# Editing a minibinder against FrzA

The target is the protein FrzA from Myxococcus xanthus.

Target sequence: MAPDRALAAQARPEQEFFCFRVGDLRLGVPSENVLEVLRAGLLTPLPRTPSFIMGVTGHRGEVLPVLDLLRFLSKGEARIGPRTRLFVGVTGSYVAGVVADTVLGLRRIPVADILPPPLGGDAAAEHLLGVVQASGNQEAINLLNFSKLLQTARQRAVAR

Starting binder: RRRFRYFRLERRPDGQEVWRINDGGLDGLTPEEKRQAFDFNRELLSGLSDEEFDRVVAAARAADAQ

A model of the two together, with the target as the first chain:
Amino acid sequence: MAPDRALAAQARPEQEFFCFRVGDLRLGVPSENVLEVLRAGLLTPLPRTPSFIMGVTGHRGEVLPVLDLLRFLSKGEARIGPRTRLFVGVTGSYVAGVVADTVLGLRRIPVADILPPPLGGDAAAEHLLGVVQASGNQEAINLLNFSKLLQTARQRAVAR
Amino acid sequence: RRRFRYFRLERRPDGQEVWRINDGGLDGLTPEEKRQAFDFNRELLSGLSDEEFDRVVAAARAADAQ
């Protein structure tokens, strides 16, 4: 006897996203890709790396590369100030810190509300899972394909 | 599925919003997961001279102590 099973079968699937702002971009990544949120500390530049590698920092005994998503997406430059956050993102074989100007929170979004990225968009669009349009008192958000983004960042950083 | 956790925003009784940090964060990864997840970091560091490596590691340890 499982009447709860029939009810569950009608539920609309949702996905949870960690949402943040950097520069003028409102972005989300799947929350399972985020391990921690930190204050941005002192970064140490690395020689001979692409500009989207801001440097490295130490955390919990590890050396983490720190990514500037604005430079990576060709949308400007991230800035580090006293209230800047890093989130520690992880996917498969990659871990990195990512600069966020403002943490906006977690949002559960029905999968049906996630629109495909615009066709023929700029190079940044190839790193999107989709877009969520503004609705009511919630603003539009671009959802990153975080796994693809990190894979591409690694490939560019080590290719020289 | 304890490999990855997510953060939750909590509203405190005084109305302030705080992030509830995932249990363990990086320490929540198994040793196998860490070895796999830090391949990129090792690749970046492998391109440094010995002098550059020593400077970068020393600076990273200092930042970690904060």

Every structure and binding outcome here is a prediction drawn from a modelled interface, not a measurement.

## Met for Phe7, Phe for Trp19, Tyr for Asp27

The binder's Phe7 rests on target Val37, Trp19 lies against target Val103 and Gly105, and Asp27 forms a salt bridge with target Arg60. Would methionine, phenylalanine and tyrosine in their respective places tighten or loosen the predicted grip?

Probably loosen it. No reliable pose emerges, though a lost charge pair and a smaller ring at 19 are plausible costs. The starting binder remains the reference, the design to beat.

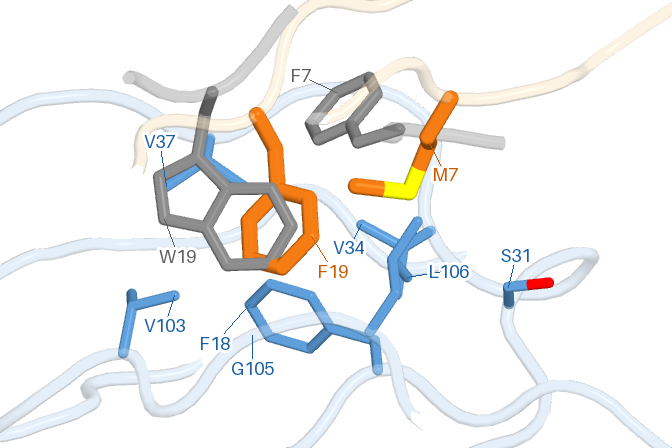
Phenylalanine in place of Trp19 and methionine in place of Phe7, old side chains gray and new orange, with target residues including Val37 and Val103 in blue. Each close-up shows one of several predicted models, with close polar atoms joined by dashes; the text goes by what most predictions agree on, which may be fewer bonds.

## Asp for Phe40, Val for Leu45

In the binder's first helix, Phe40 meets target Pro65, Tyr94, Arg154 and Ala157, while Leu45 touches target Val63. How do aspartate in place of Phe40 and valine in place of Leu45 affect the modelled bound state?

It is destabilised. The candidate cannot be placed confidently, but both edits remove nonpolar surface that probably suits this largely hydrophobic face.

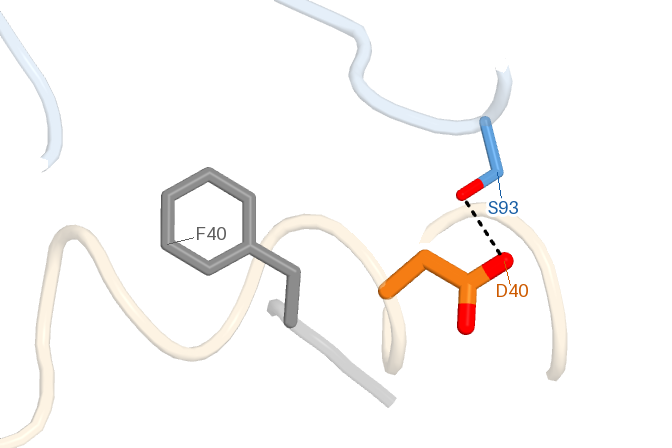
Aspartate in place of Phe40 near target Ser93, with the old binder overlaid on the new pose.

## Ala for Lys34, Tyr for Gly47

Binder Lys34 pairs with target Glu62, and the loop backbone at Gly47 hydrogen-bonds to target Arg48. What affinity change is expected with alanine in place of Lys34 and tyrosine in place of Gly47?

Probably a decrease. The pose is uncertain, but alanine cannot keep the salt bridge, and the loop may need glycine's flexibility.

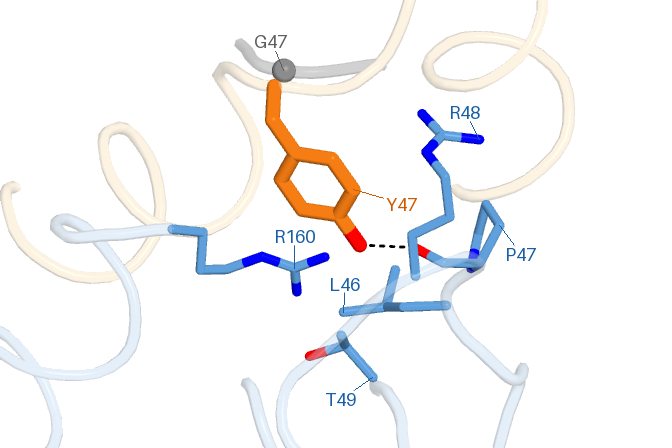
Tyrosine in place of Gly47, near target Pro47 and Arg48.

## Tyr for Ala60

Ala60, in the binder's second helix, sits against target Val63. Might tyrosine in its place be expected to bind more poorly?

Yes, poorer binding is expected. No dependable pose shows why, but this lone edit suggests there is too little room for a large ring.

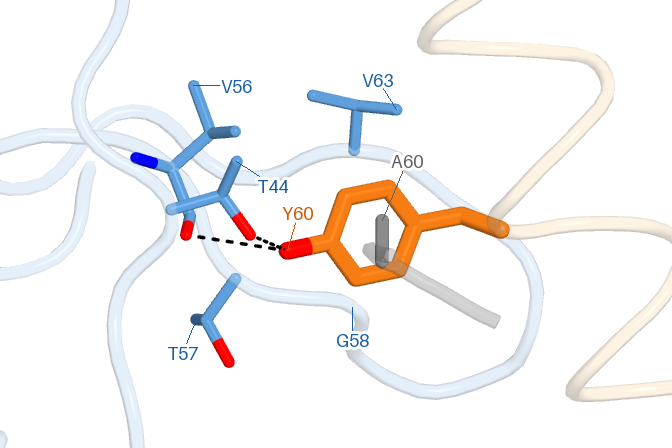
Tyrosine in place of Ala60, near target Val56 and Val63.

## Gln for Ala37, Arg for Phe38

Binder Ala37 touches target Val95 and shares a backbone hydrogen bond with it, while Phe38 contacts target Glu62, Leu64 and Val95. Does a candidate with glutamine in place of Ala37 and arginine in place of Phe38 outperform the reference in predicted binding?

No, it probably underperforms. Its pose is unresolved, though a charge may fit badly beside leucine and valine.

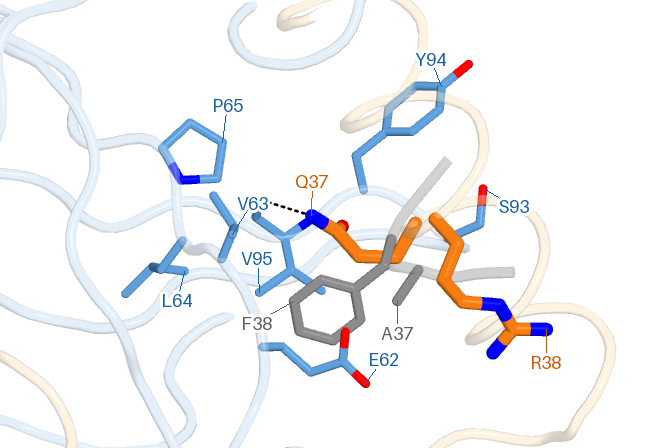
Glutamine in place of Ala37 and arginine in place of Phe38, near target Leu64 and Val95.

## Asn for Asp64

Near the binder's end, Asp64 lies against target Gly58 and His59 and hydrogen-bonds to the backbone of target Arg60 and Gly61. Would asparagine in its place tighten or loosen the predicted grip?

Neither, likely. The neutral amide bonds instead to target Thr57 and the backbone of target Leu42, perhaps an even trade. The edit is not kept.

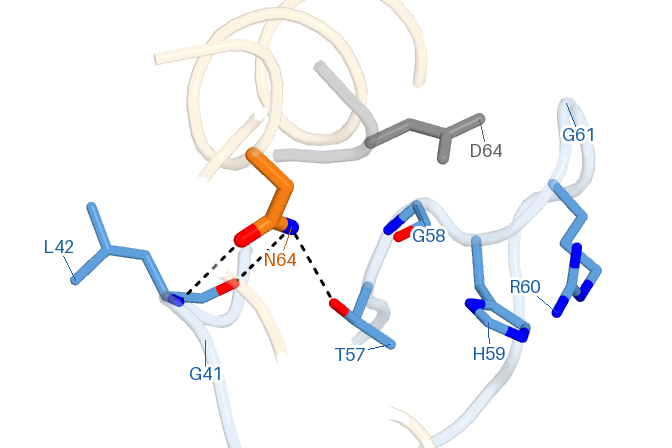
Asparagine in place of Asp64, with target Leu42, Thr57 and Arg60.

## Gln for Asn41

Asn41, in the binder's first helix, hydrogen-bonds to the backbone of target Val63 and touches target Pro65. What does glutamine in its place do to the modelled bound state?

It stabilises it, and this candidate becomes the reference. Gln41 keeps both contacts, while binder Arg5 gains target Ser31 and Glu32 and binder Phe7 gains target Gly105. The longer side chain may let the binder settle differently, but the local contacts do not explain the gain.

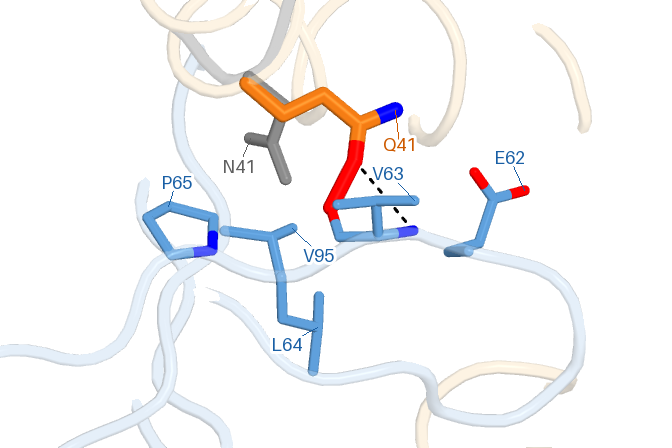
Glutamine in place of Asn41, beside target Val63 and Pro65.

## Glu for Tyr6, Asn for Ala37, Ala for Gln66

Binder Tyr6 grazes target Leu106, Ala37 bonds backbone to backbone with target Val95, and Gln66 has no lasting contact. What affinity change is expected with glutamate, asparagine and alanine in their respective places?

An increase, and all three edits carry forward. Asn37 touches target Val95 and bonds to its backbone, while Glu6 and Ala66 make no steady contact. The pose shifts, bringing binder Asn22 to the backbone of target Ser31 and binder Glu33 to target Ser93. A small amide may suit the exposed backbone at target Val95, but no edit can be credited alone.

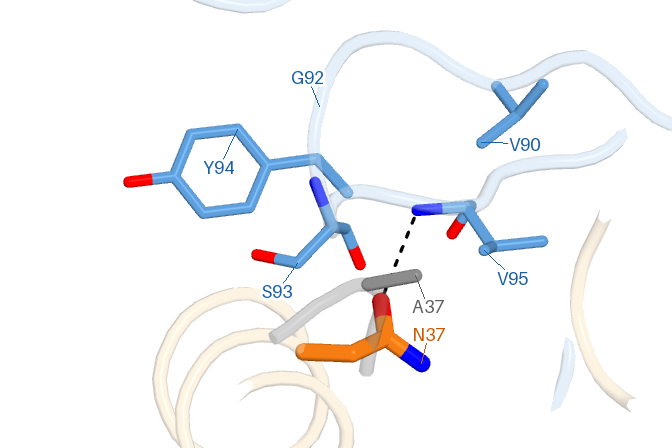
Asparagine in place of Ala37, beside target Ser93 and Val95.

## Glu for Arg12, Tyr for Gln36 and Glu43

Binder Arg12 brushes target Glu36 and His59, Gln36 hydrogen-bonds to target Ser93, and Glu43 pairs with target Arg154 while touching target Val158. Might glutamate in place of Arg12, with tyrosine in place of both Gln36 and Glu43, weaken binding?

Yes, weaker binding is predicted. Glu12 gains a salt bridge to target Arg60, and the tyrosines lie against their predecessors' partners. Losing the hydrogen bond at 36 and the salt bridge at 43 may together outweigh that gain.

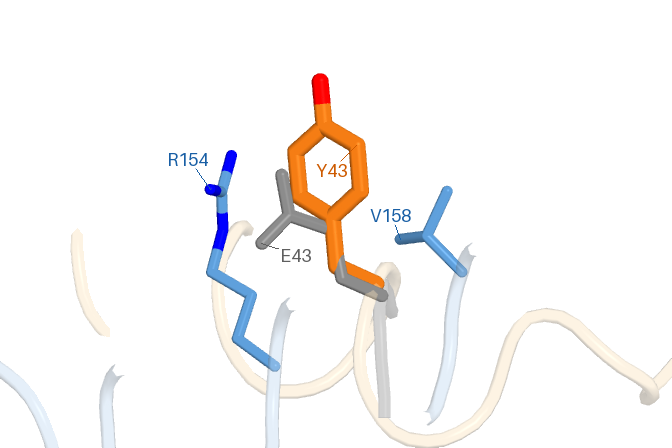
Tyrosine in place of Glu43, beside target Arg154 and Val158.

## Arg for Phe4, Tyr for Leu26, Phe for Leu45

Binder Phe4 has no steady partner, Leu26 touches target Val95, and Leu45 meets target Leu46 and Val56. With arginine, tyrosine and phenylalanine in their respective places, does the candidate outperform the reference?

No, they are predicted to bind alike. Arg4 pairs with target Glu16 but sits near the like charge of target Arg108. Tyr26 bonds to the backbone of target Val63, and Phe45 adds target Ile53 and Pro65. Packing lost elsewhere may cancel these gains.

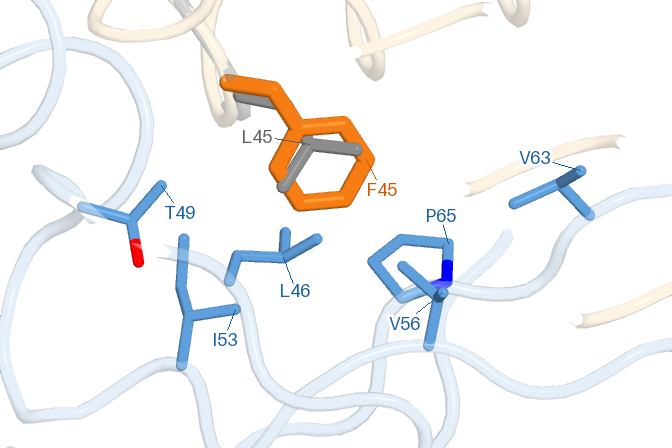
Phenylalanine in place of Leu45, among target Leu46, Ile53, Val56 and Pro65.

## Tyr for Glu43

Binder Glu43 has its salt bridge with target Arg154 and touches target Val158. Would tyrosine in its place, alone this time, tighten or loosen the predicted grip?

Neither, likely. The ring lies against both residues, perhaps making up for the charge pair. The earlier setback with this tyrosine therefore probably involves the edits at 12 or 36.

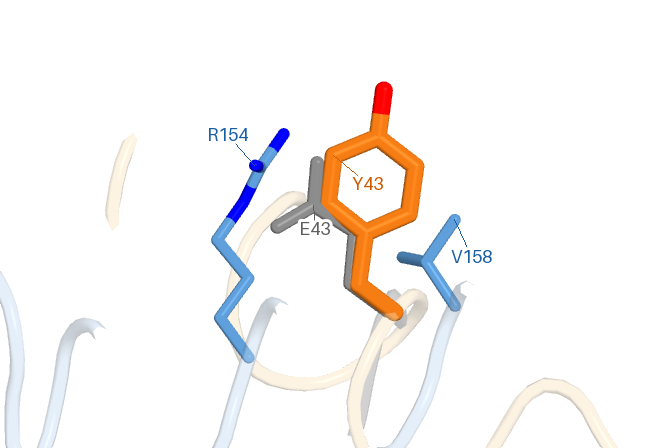
Tyrosine in place of Glu43, with target Arg154 and Val158.

## Phe for Leu29, Asp for Glu43

The binder's loop residue Leu29 only skims target Ser93, while Glu43 engages target Arg154 and Val158. How do phenylalanine in place of Leu29 and aspartate in place of Glu43 affect the modelled bound state?

It is slightly stabilised, and both edits join the reference. Phe29 reaches target Ser93 and Val95, and the shorter Asp43 keeps both partners and the salt bridge. Added packing with no loss of charge pairing may explain the gain.

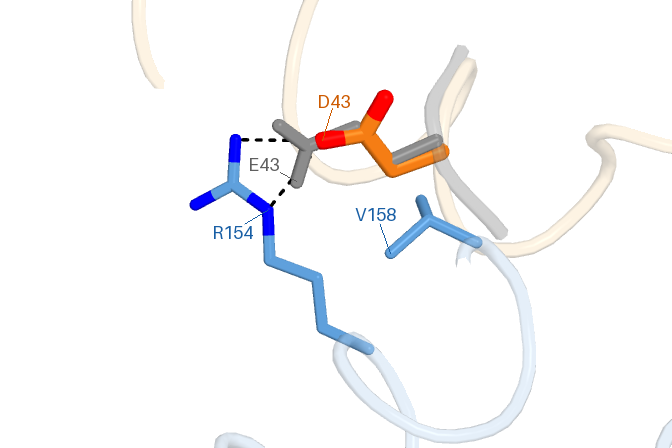
Aspartate in place of Glu43, beside target Arg154 and Val158.

## Arg for Phe4, Thr for Asn22

Binder Phe4 now rests on target Gly105 and Leu106, and Asn22 hydrogen-bonds to the target backbone at Ser31, Val34 and Leu35. What affinity change is expected with arginine in place of Phe4 and threonine in place of Asn22?

A decrease. Neither new residue holds a contact, the pose shifts, and binder Arg5 loses its salt bridge with target Glu16. New contacts from binder Arg2 and Arg3 apparently fail to compensate.

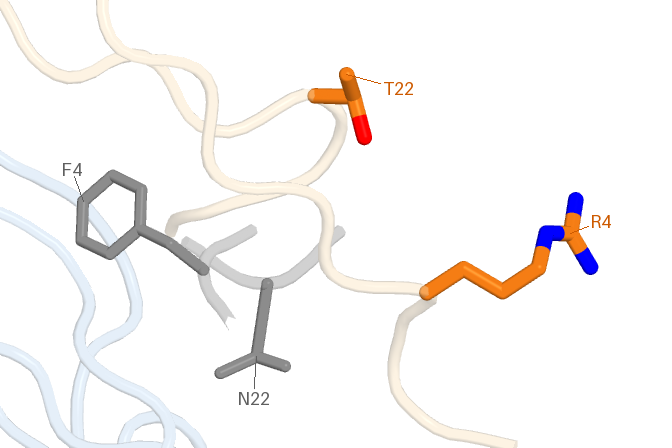
Threonine in place of Asn22 and arginine in place of Phe4, with the old binder overlaid on the new pose and no target residue close enough to draw.

## Thr for Asn22 and Gln41

Binder Asn22 bonds to the target backbone at Ser31, Val34 and Leu35, and Gln41 does so at target Val63 and Val95 while touching target Pro65. Might threonine in place of each be expected to bind more poorly?

No, slightly better binding is predicted, and both edits carry forward. Thr22 makes no steady contact, while Thr41 keeps the bond to target Val63 and the contact with target Pro65. The pose shifts, bringing binder Trp19 to target Val103 and binder Leu26 to target Leu35 and Arg60. This packing may repay the lost hydrogen bonds, so Asn22 appears dispensable in this setting.

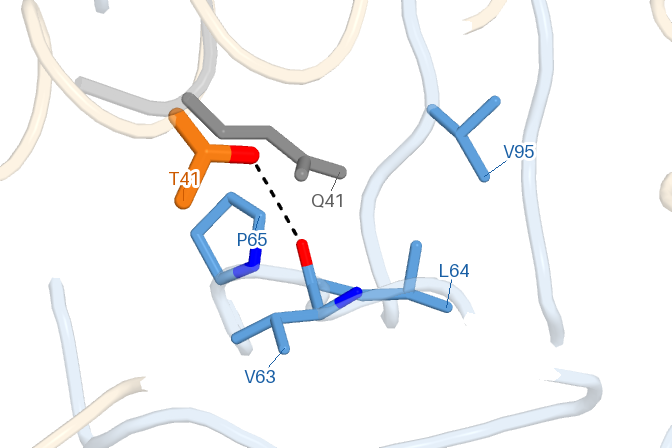
Threonine in place of Gln41, near target Val63, Pro65 and Val95.

## Phe for Leu26, Glu for Gln36, Leu for Phe38

Binder Leu26 nestles among target Leu35, His59, Arg60, Glu62 and Val95. Binder Gln36 bonds to target Ser93, and Phe38 now lacks a steady partner. Do phenylalanine, glutamate and leucine in their respective places outperform the reference?

No, predicted binding is similar. Phe26 keeps every neighbour but target Leu35, Glu36 preserves the hydrogen bond, and Leu38 grazes target Val63. The replacements seem to do much the same jobs.

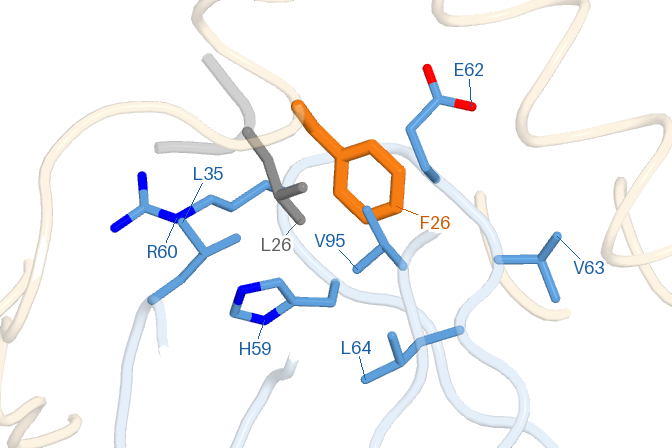
Phenylalanine in place of Leu26, near target His59, Arg60 and Val95.

## Asn for Asp64, Pro for Ala65

Binder Asp64 holds the target's Gly58 to Gly61 stretch, while Ala65 makes no regular contact. Would asparagine in place of Asp64 and proline in place of Ala65 tighten or loosen the predicted grip?

Neither, likely. Asn64 touches target Gly58 and shares a backbone bond with target Gly61, and Pro65 brushes target Arg60 and Gly61. Proline disrupts helices, but may cost little so near the chain's end.

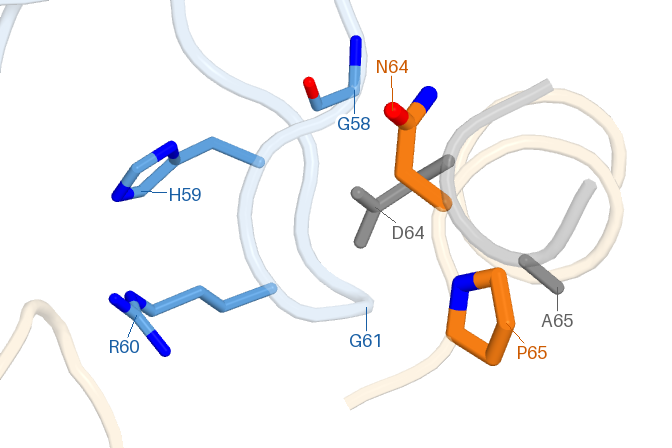
Asparagine in place of Asp64 and proline in place of Ala65, beside target Gly58 to Gly61.

## Phe for Leu26, Asn for Asp64

Binder Leu26 and Asp64 both contact the target's turn around His59 and Arg60. How do phenylalanine in place of Leu26 and asparagine in place of Asp64 affect the modelled bound state?

It is essentially unaltered. Phe26 meets target His59, Glu62 and Val95, while Asn64 rests on target Arg60 and Gly61 without the old hydrogen bonds, suggesting those bonds are not essential.

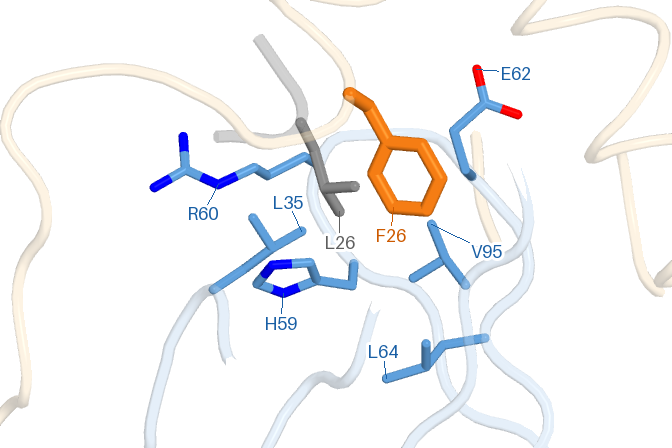
Phenylalanine in place of Leu26, near target His59, Glu62 and Val95.

## His for Phe7, Tyr for Glu33, Phe for Val56

Binder Phe7 contacts target Val34, Leu35 and Leu106, binder Glu33 touches target Ser93, and binder Val56 meets target Leu46 and Val56. What affinity change is expected with histidine, tyrosine and phenylalanine in their respective places?

None to speak of. His7 moves to target Glu16 and Ser31, Tyr33 adds target Gly92, and Phe56 lies on target Thr44, Leu46 and Pro47. Binder Asp27 loses its salt bridge with target Arg60 as binder Asp14 gains one with target Arg39, so the exchanges may balance.

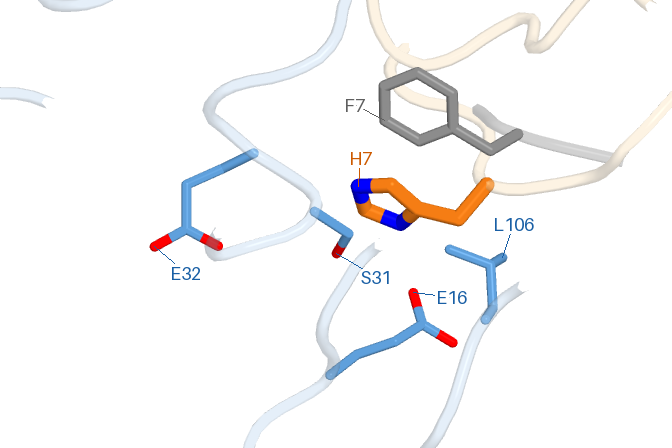
Histidine in place of Phe7 near target Glu16 and Ser31, with the old binder overlaid on the new pose.

## Met for Phe7

Phe7, on the binder's first strand, sits against target Val34, Leu35 and Leu106. Does methionine in its place outperform the reference?

No, they are predicted to perform alike. Met7 contacts target Phe18, Val34 and Leu106, suggesting that a flexible nonpolar chain can stand in for the ring.

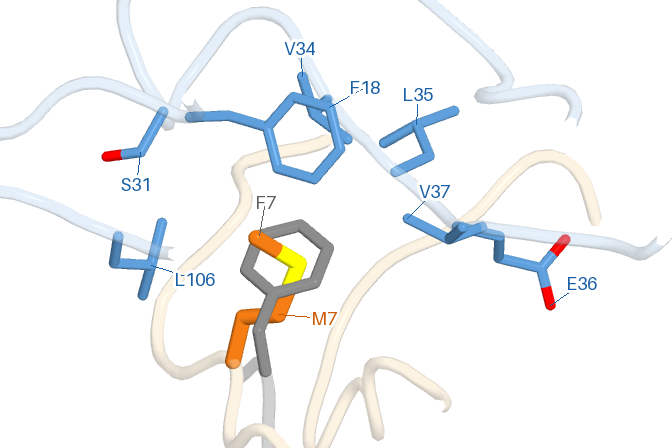
Methionine in place of Phe7, among target Phe18, Val34 and Leu106.

## What FrzA wants from a binder

The best design is the candidate with threonine in place of both Asn22 and Gln41. It inherits Glu6, Phe29, Asn37, Asp43 and Ala66, and is predicted to bind far better than the start, with moderate confidence in its modelled interface.

Final binder: RRRFREFRLERRPDGQEVWRITDGGLDGFTPEEKRQNFDFTRDLLSGLSDEEFDRVVAAARAADAA

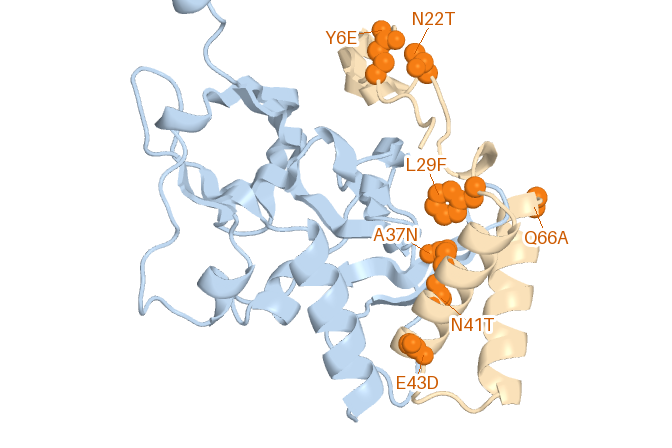
The final complex, target pale blue and binder pale orange, with side chains that differ from the start as orange spheres.

The predictions favor a first helix that combines hydrogen bonds to the target's backbone with nonpolar packing. Neutral polar side chains suit the bonding positions: asparagine at 37 for target Val95, and glutamine or threonine at 41 for target Val63. Glutamine at 41 is the only edit to give a gain on its own. Alongside them, binder Phe40, Leu44 and Leu45 cover a hydrophobic surface including target Leu46, Ile53, Pro65 and Tyr94.

Around this core, the favored design places nonpolar side chains at 7, 19, 26 and 29, and acids at 27, 43 and 52 facing target Arg60, Arg154 and Arg48. There is latitude here, since methionine at 7, tyrosine at 43 and asparagine at 64 each leave predicted binding about the same.

The clearest thing to avoid is a bulky ring at 60, where the predictions favor alanine against target Val63. They also lean against charges at 38 or 40 and against tyrosine in place of Gly47, though those cautions come from combined edits and are less certain.